Scientist: The target is a HepT-like domain-containing protein from Bacillota.

Target sequence: MTGEQFLVLEGRIRQELENMARLKAELAAKGLITKNQNAKIAFPAGDSFFLRATGSILHDFYVAAENIFKTIAREIDHSLPADPEWHRQLLVQMTLDLPELRPYVIQKETAALLDEYRGFRHVFRNVYGFNLAAERLERLVQKLPETLISLRQDLQVFLERMREVIAVK

Starting minibinder: MSKEDKKFEKLFKKLEKQLEQAFKKYGIKDKKYKKEFRKVLKQFKEVAKFIKSGNLKEIKKLFELIIKIIFKYALRVKKKQKQ

Modelled complex:
Amino acid sequence: MTGEQFLVLEGRIRQELENMARLKAELAAKGLITKNQNAKIAFPAGDSFFLRATGSILHDFYVAAENIFKTIAREIDHSLPADPEWHRQLLVQMTLDLPELRPYVIQKETAALLDEYRGFRHVFRNVYGFNLAAERLERLVQKLPETLISLRQDLQVFLERMREVIAVK
Amino acid sequence: MSKEDKKFEKLFKKLEKQLEQAFKKYGIKDKKYKKEFRKVLKQFKEVAKFIKSGNLKEIKKLFELIIKIIFKYALRVKKKQKQ
């Protein structure tokens, strides 16, 4: 990977992180994210329009993270999972050191946080499980700030390590 | 240990054997490279356990893909060093 190719990769990663930050801001603007741990958010579990909008935002949040990982898998690993369960496989691939190629992209703790968003895709499609989806939506919204911080920190470490590898060459 | 845990452990013992067989198949003799690949398998096992992947077939397919990636690059590095 050339220095120019790395700058393009870094720019794409930063753009997706910015997209994720905007999605968080949308939820915060609706009063769904608070810094006060003791404050209960009145989550409108009976409002299907609101739940669909929230679910769409959470889906887009994971898609942005996944786009980062697909870019790394394509441009660095030269291997993208093609199995029907490729979403989880890609997430696991990002947690591994690949000897002679790259360090791990995210820690297993960050992967576990993201895996809850990945798994939500199946629940979001289930119209008959609407009340159960509301509880999962609320949990995912509450965890979103921690998830974004964890992902951003891991990616910053990864990019710093990659700069060192490229600079030595 | 649950029935699921026993199946998980059995799978990873099988994957360990496949890794050692791959070392022989691809002529990987360097102890440092072998140690690095064994670390990757250990990493993979811990992540798979931590995320609680329920599909053992999916885990096996991903391991096989990762092994092909690692060995492909290891063989290229080895060839360059002999030149």

Colleague: The structures and outcomes here are all computed predictions, judged at the interface, rather than measurements.

Scientist: What happens with binder glutamate 36 to arginine, phenylalanine 50 to methionine and isoleucine 51 to lysine?

Colleague: The design ranks far lower than the start, which remains our template, and has no reliable placement. Originally, Glu36 touches target Pro99, Phe50 lies against target Lys108, Glu109 and Ala112, and Ile51 meets target Ala111 and Asp115. A charge at 51 may spoil that packing.

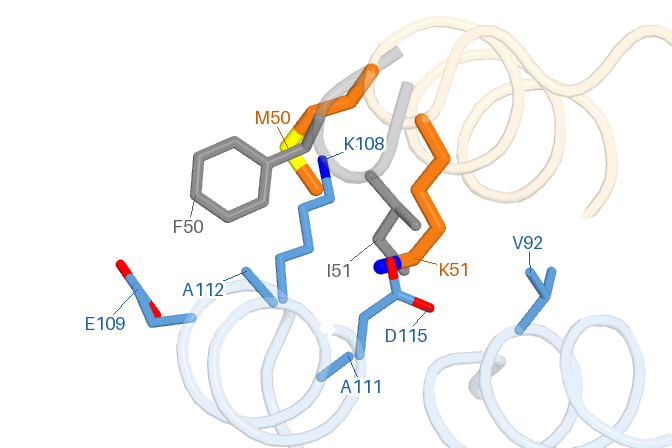
Binder isoleucine 51 to lysine and phenylalanine 50 to methionine near target Ala111 and Lys108, with old side chains gray, new ones orange and target residues blue. These views use one predicted model apiece and draw its polar contacts as dashes; the text goes by what most predictions agree on, which may be fewer bonds.

Scientist: And glutamine 43 to valine with phenylalanine 44 to tryptophan?

Colleague: It is far less likely to bind, by the model, which cannot dock it convincingly. In the binder's second helix, Gln43 hydrogen-bonds to target Asp97, and Phe44 rests on target Val92. Valine's side chain cannot make such bonds, and tryptophan may be too bulky.

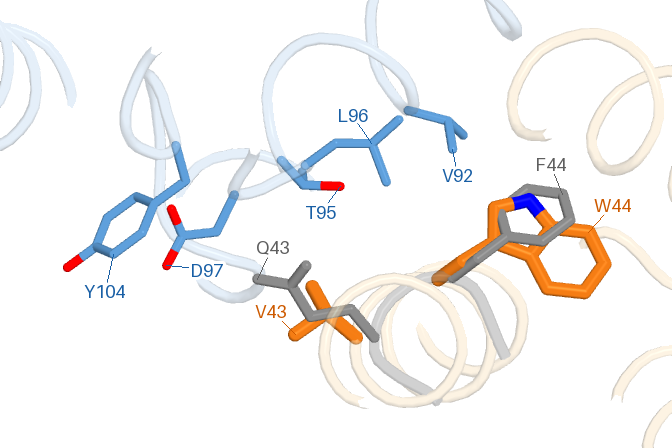
Binder glutamine 43 to valine and phenylalanine 44 to tryptophan near target Asp97 and Val92.

Scientist: What about glutamates 36 and 58 both to lysine?

Colleague: That ranks about level, so the template stays. The glutamates sit near like charges, target Glu100 and Glu85 respectively, and the lysines form salt bridges with them. Position 58 also loses contact with target Arg88. Perhaps exposed charge pairs add little here.

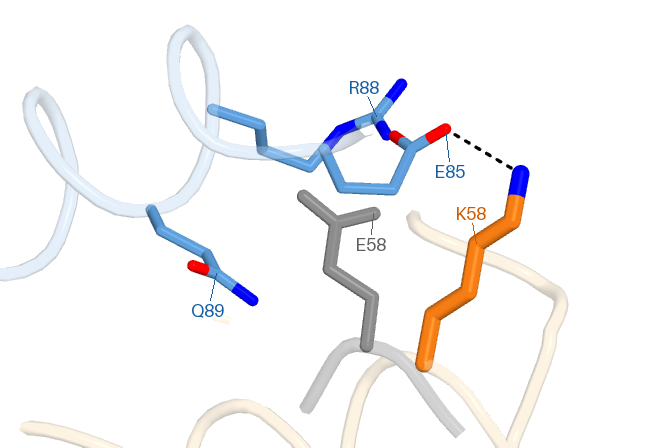
Binder glutamate 58 to lysine near target Glu85 and Arg88.

Scientist: Glutamine 43 to glutamate, with glutamate 58 to glutamine?

Colleague: This design is predicted to bind more weakly. Binder Gln58 gains a hydrogen bond to target Glu85, but Glu43 loses glutamine's bonds to target Asp97 and hardly reaches it. Repulsion between the two acids is a plausible cause.

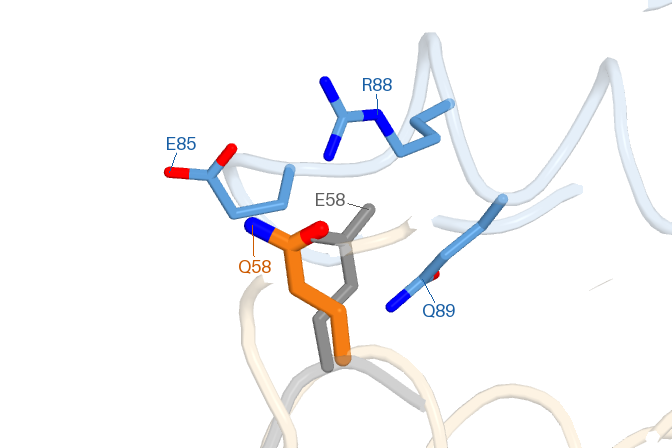
Binder glutamate 58 to glutamine near target Glu85 and Arg88.

Scientist: How about glutamate 36 to leucine, valine 40 to histidine and lysine 61 to threonine?

Colleague: It ranks much lower, with its position uncertain. Template residues 36 and 40 touch Pro99 in a target loop, where histidine might not fit. Threonine also cannot keep Lys61's salt bridge to target Asp83.

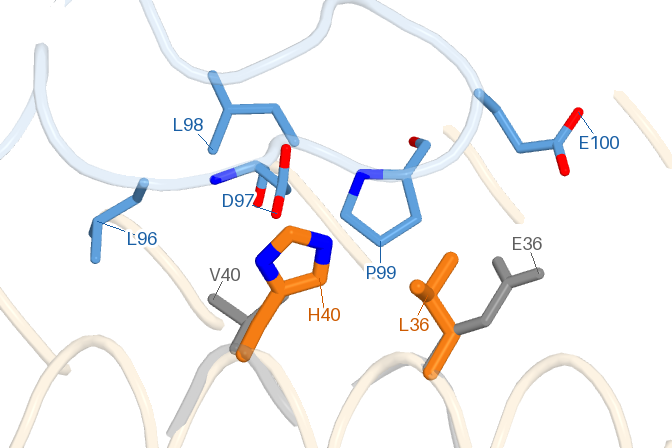
Binder valine 40 to histidine and glutamate 36 to leucine near target Pro99, overlaid on the earlier design's pose.

Scientist: Suppose we change glutamine 43 to asparagine and phenylalanine 44 to glutamate?

Colleague: Binding is predicted to be far weaker, and no dependable complex emerges. Asparagine may be too short to bond with target Asp97, while glutamate puts a charge where an aromatic ring covers the target's hydrophobic Val92.

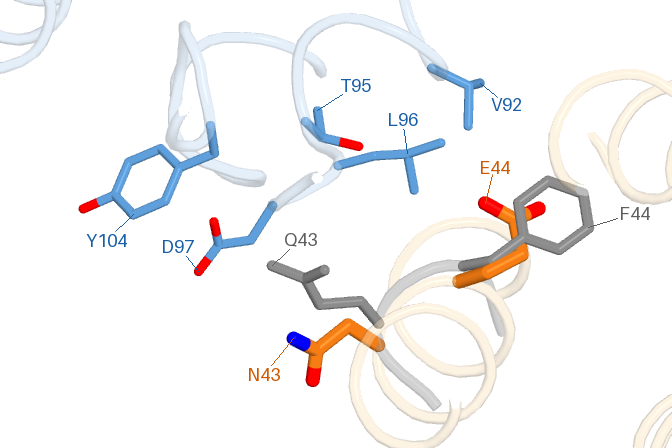
Binder glutamine 43 to asparagine and phenylalanine 44 to glutamate near target Asp97 and Val92.

Scientist: What do phenylalanine 50 to tyrosine and glutamate 58 to tyrosine do?

Colleague: The design ranks higher and becomes the template. Binder Tyr50 still meets target Lys108 and Ala112, though not Glu109. In the third helix, Tyr58 removes the negative charge near target Glu85 and lies against target Arg88, Gln89 and Val92. That broader packing may help, but the changes aren't separated.

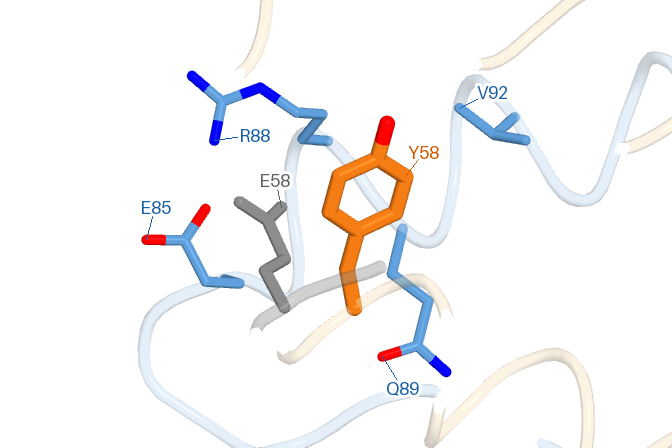
Binder glutamate 58 to tyrosine near target Arg88, Gln89 and Val92.

Scientist: From there, glutamine 43 to phenylalanine, leucine 62 to tyrosine and arginine 76 to lysine?

Colleague: The model finds binding much less likely and settles on no clear arrangement. Phenylalanine cannot replace Gln43's bonds to the target backbone at Thr95 and Asp97. Tyrosine may crowd target Gln89, Val92 and Gln93, where Leu62 fits. Lysine keeps the charge that pairs Arg76 with target Glu100.

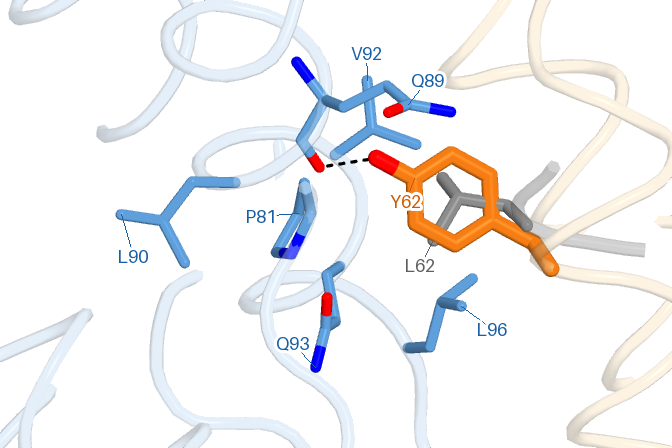
Binder leucine 62 to tyrosine near target Gln89, Val92 and Gln93.

Scientist: And valine 40 to lysine, valine 47 to threonine and isoleucine 69 to leucine?

Colleague: This ranks far below the template, without a trustworthy pose. Binder Val40 normally touches target Asp97 and Pro99, Val47 meets target Val92 and Thr95, and Ile69 meets target Leu98 and Leu101. A long, charged lysine may fit poorly against the proline, though any of the three could contribute.

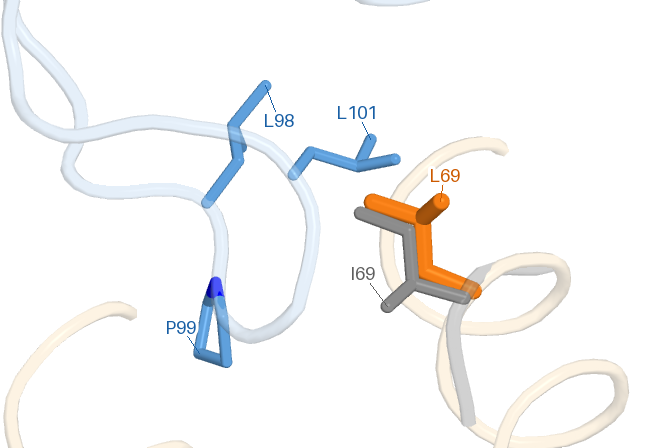
Binder isoleucine 69 to leucine near target Leu98 and Leu101, overlaid on the earlier design's pose.

Scientist: What about glutamine 43 to lysine, asparagine 55 to serine and leucine 62 to tyrosine?

Colleague: Predicted binding is much weaker. Binder Lys43 keeps the backbone bond to target Thr95 but loses the one to Asp97. Ser55 gives up asparagine's bond to target Glu85, and Tyr62 leaves target Gln89 and Val92, touching Gln93 and Leu96. These losses probably add up.

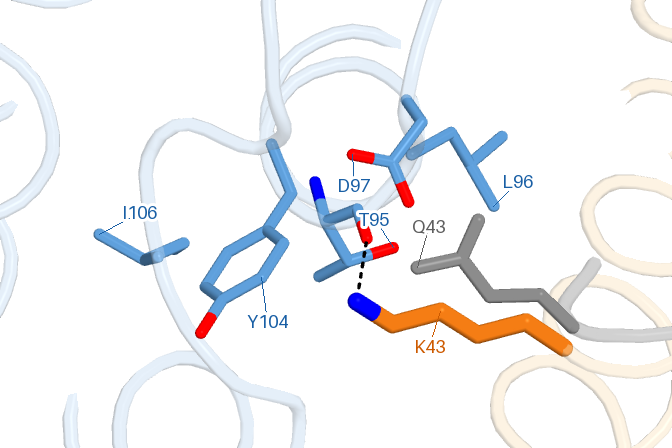
Binder glutamine 43 to lysine near target Thr95, Leu96 and Asp97.

Scientist: How do isoleucine 51 to leucine, asparagine 55 to aspartate and arginine 76 to lysine fare?

Colleague: The design is predicted to bind more tightly, and all three carry forward. The contacts don't explain why. In the binder's loop, Leu51 keeps target Ala111 and adds Ala112 but loses Arg88, Leu91 and Asp115. Asp55 trades a hydrogen bond with target Glu85 for a like-charge pairing, and Lys76 retains the salt bridge to target Glu100.

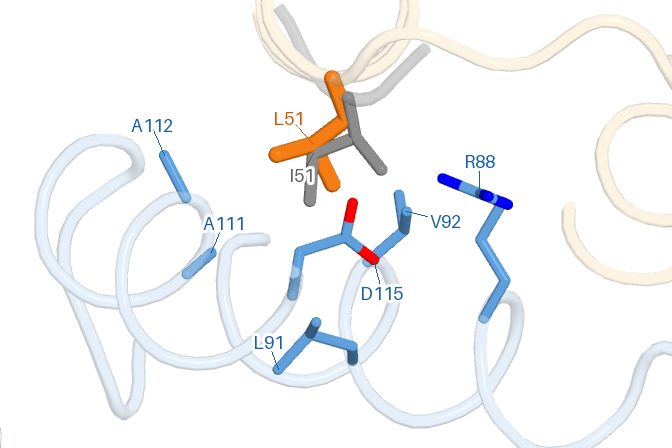
Binder isoleucine 51 to leucine near target Ala111 and Ala112.

Scientist: And valine 47 to threonine, leucine 62 to glutamine and tyrosine 73 to valine?

Colleague: It ranks higher, making it the new template. Binder Thr47 keeps valine's packing and adds a hydrogen bond to target Thr95, so threonine alone seems unlikely to explain the earlier drop. Gln62 keeps target Val92, leaves Gln93 and Leu96, and bonds to Gln89's backbone. Val73 touches target Leu101 as well as Glu100. Adding polar bonds while retaining packing may be the advantage.

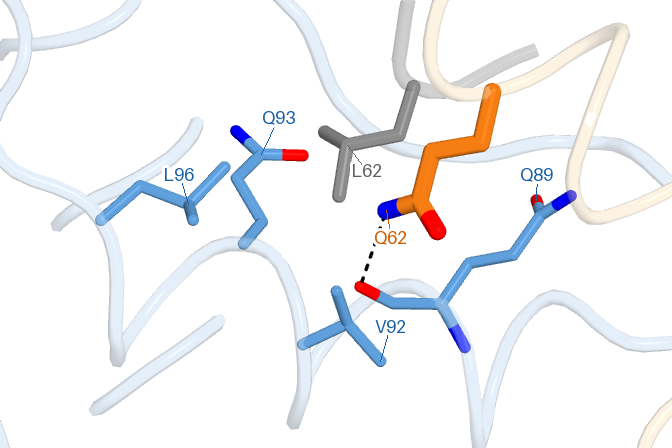
Binder leucine 62 to glutamine near target Gln89 and Val92.

Scientist: What about tyrosine 50 to arginine, leucine 51 to isoleucine and isoleucine 70 to leucine?

Colleague: Predicted binding is essentially unchanged, and the template stays. Binder Arg50 loses tyrosine's packing and only grazes target Glu109 and Ala112. Ile51 swaps target Ala112 for Leu91 and makes a backbone bond to Arg88, perhaps compensating. Leu70 meets target Leu98 and Pro99, just as isoleucine does.

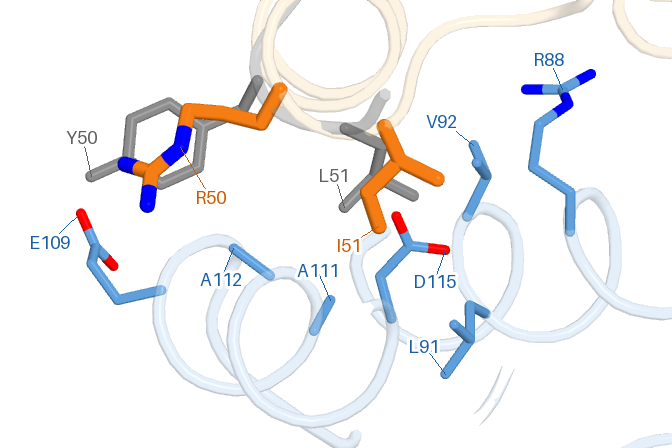
Binder leucine 51 to isoleucine and tyrosine 50 to arginine near target Arg88, Leu91 and Ala112.

Scientist: Leucine 51 to valine, glycine 54 to histidine and leucine 65 to serine?

Colleague: It ranks about the same, so none is kept. Binder Val51 retains target Arg88, Ala111 and Asp115, exchanging Ala112 for Val92. His54 adds a backbone bond to target Glu85, which glycine only skims. Position 65 hardly contacts target Ser79 either way.

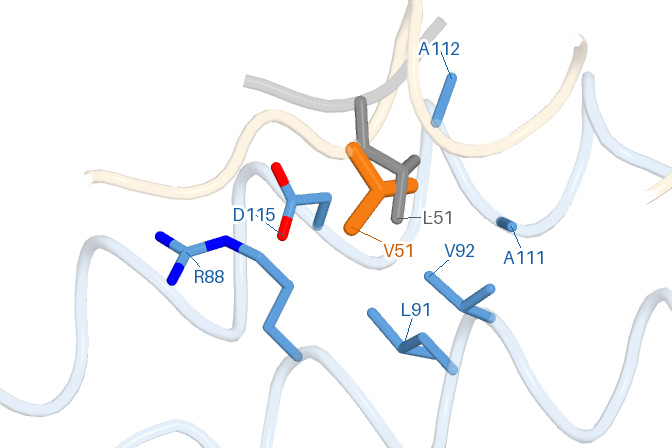
Binder leucine 51 to valine near target Arg88, Val92 and Ala111.

Scientist: How about glutamine 43 to tyrosine, aspartate 55 to histidine and tyrosine 58 to lysine?

Colleague: By the model, it is far less likely to bind, with no credible docking. Tyrosine probably cannot reproduce Gln43's bonds to target Asp97. Binder Asp55's backbone bond to target Glu85 and Tyr58's packing on target Asp83, Pro84 and Glu85 are also at stake, although Lys58 is tolerated in an earlier design.

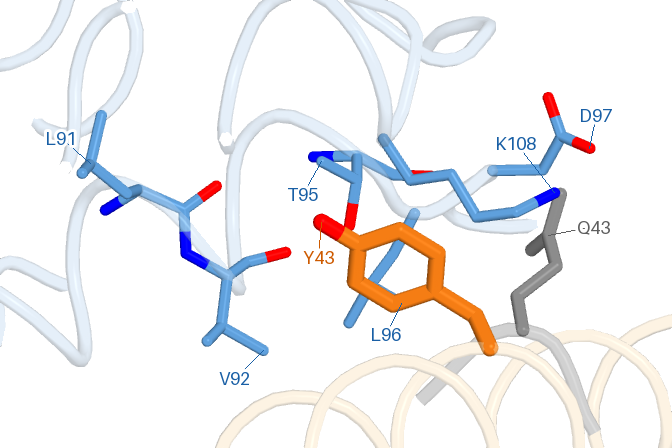
Binder glutamine 43 to tyrosine near target Leu96 and Asp97, overlaid on the earlier design's pose.

Scientist: And leucine 51 to alanine, lysine 61 to leucine and valine 77 to isoleucine?

Colleague: The design ranks much lower. Binder Ala51 loses leucine's packing and only brushes target Asp115, presumably being too small. Leu61 forfeits the salt bridge to target Asp83, while Ile77 touches target Glu100 as valine does.

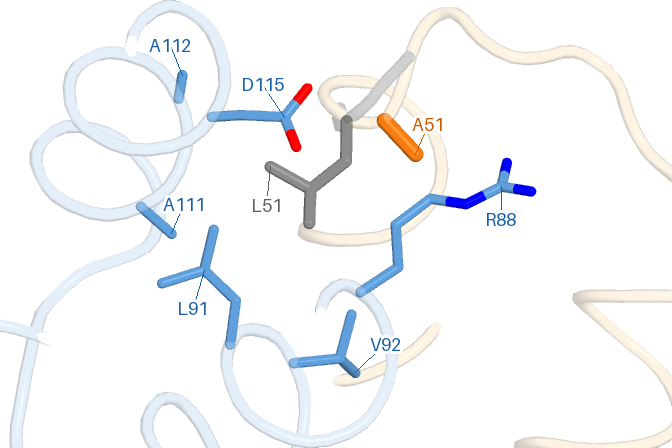
Binder leucine 51 to alanine near target Arg88, Ala111 and Asp115.

Scientist: Which design is best overall?

Colleague: The one carrying Thr47, Tyr50, Leu51, Asp55, Tyr58, Gln62, Val73 and Lys76. It ranks far above the start, with a confidently predicted interface.

Its sequence is: MSKEDKKFEKLFKKLEKQLEQAFKKYGIKDKKYKKEFRKVLKQFKETAKYLKSGDLKYIKKQFELIIKIIFKVALKVKKKQKQ

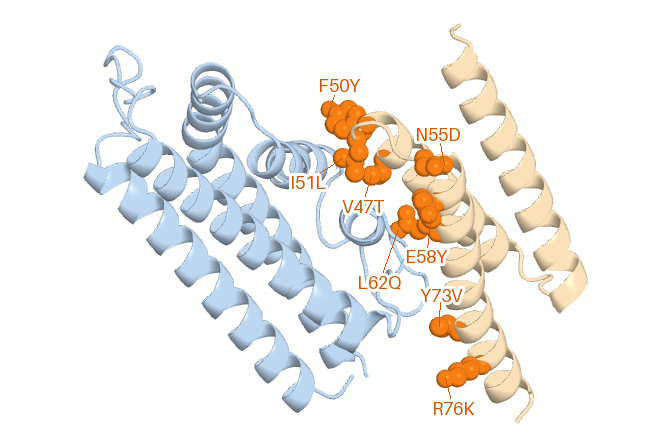
The final complex, with the target pale blue, the binder pale orange and side chains that differ from the start as orange spheres.

Scientist: So what does this target want from a binder?

Colleague: The predictions favor hydrophobic packing interspersed with hydrogen bonds. That means binder Phe44 on target Val92 and Leu96, Val40 on target Pro99, and a branched hydrophobic residue at 51 beside target Ala111. They favor Gln43 bonding to target Asp97 and Lys61 pairing with target Asp83. Thr47 and Gln62 supply bonds to target Thr95 and Gln89, and tyrosines at 50 and 58 add packing, though 50 tolerates arginine.

They disfavor replacing binder Gln43, Phe44 or Lys61, larger polar residues at 40, alanine or lysine at 51, and tyrosine at 62. New salt bridges from 36 and 58 bring no clear gain. Every design combines changes, so these preferences for single positions remain inferences.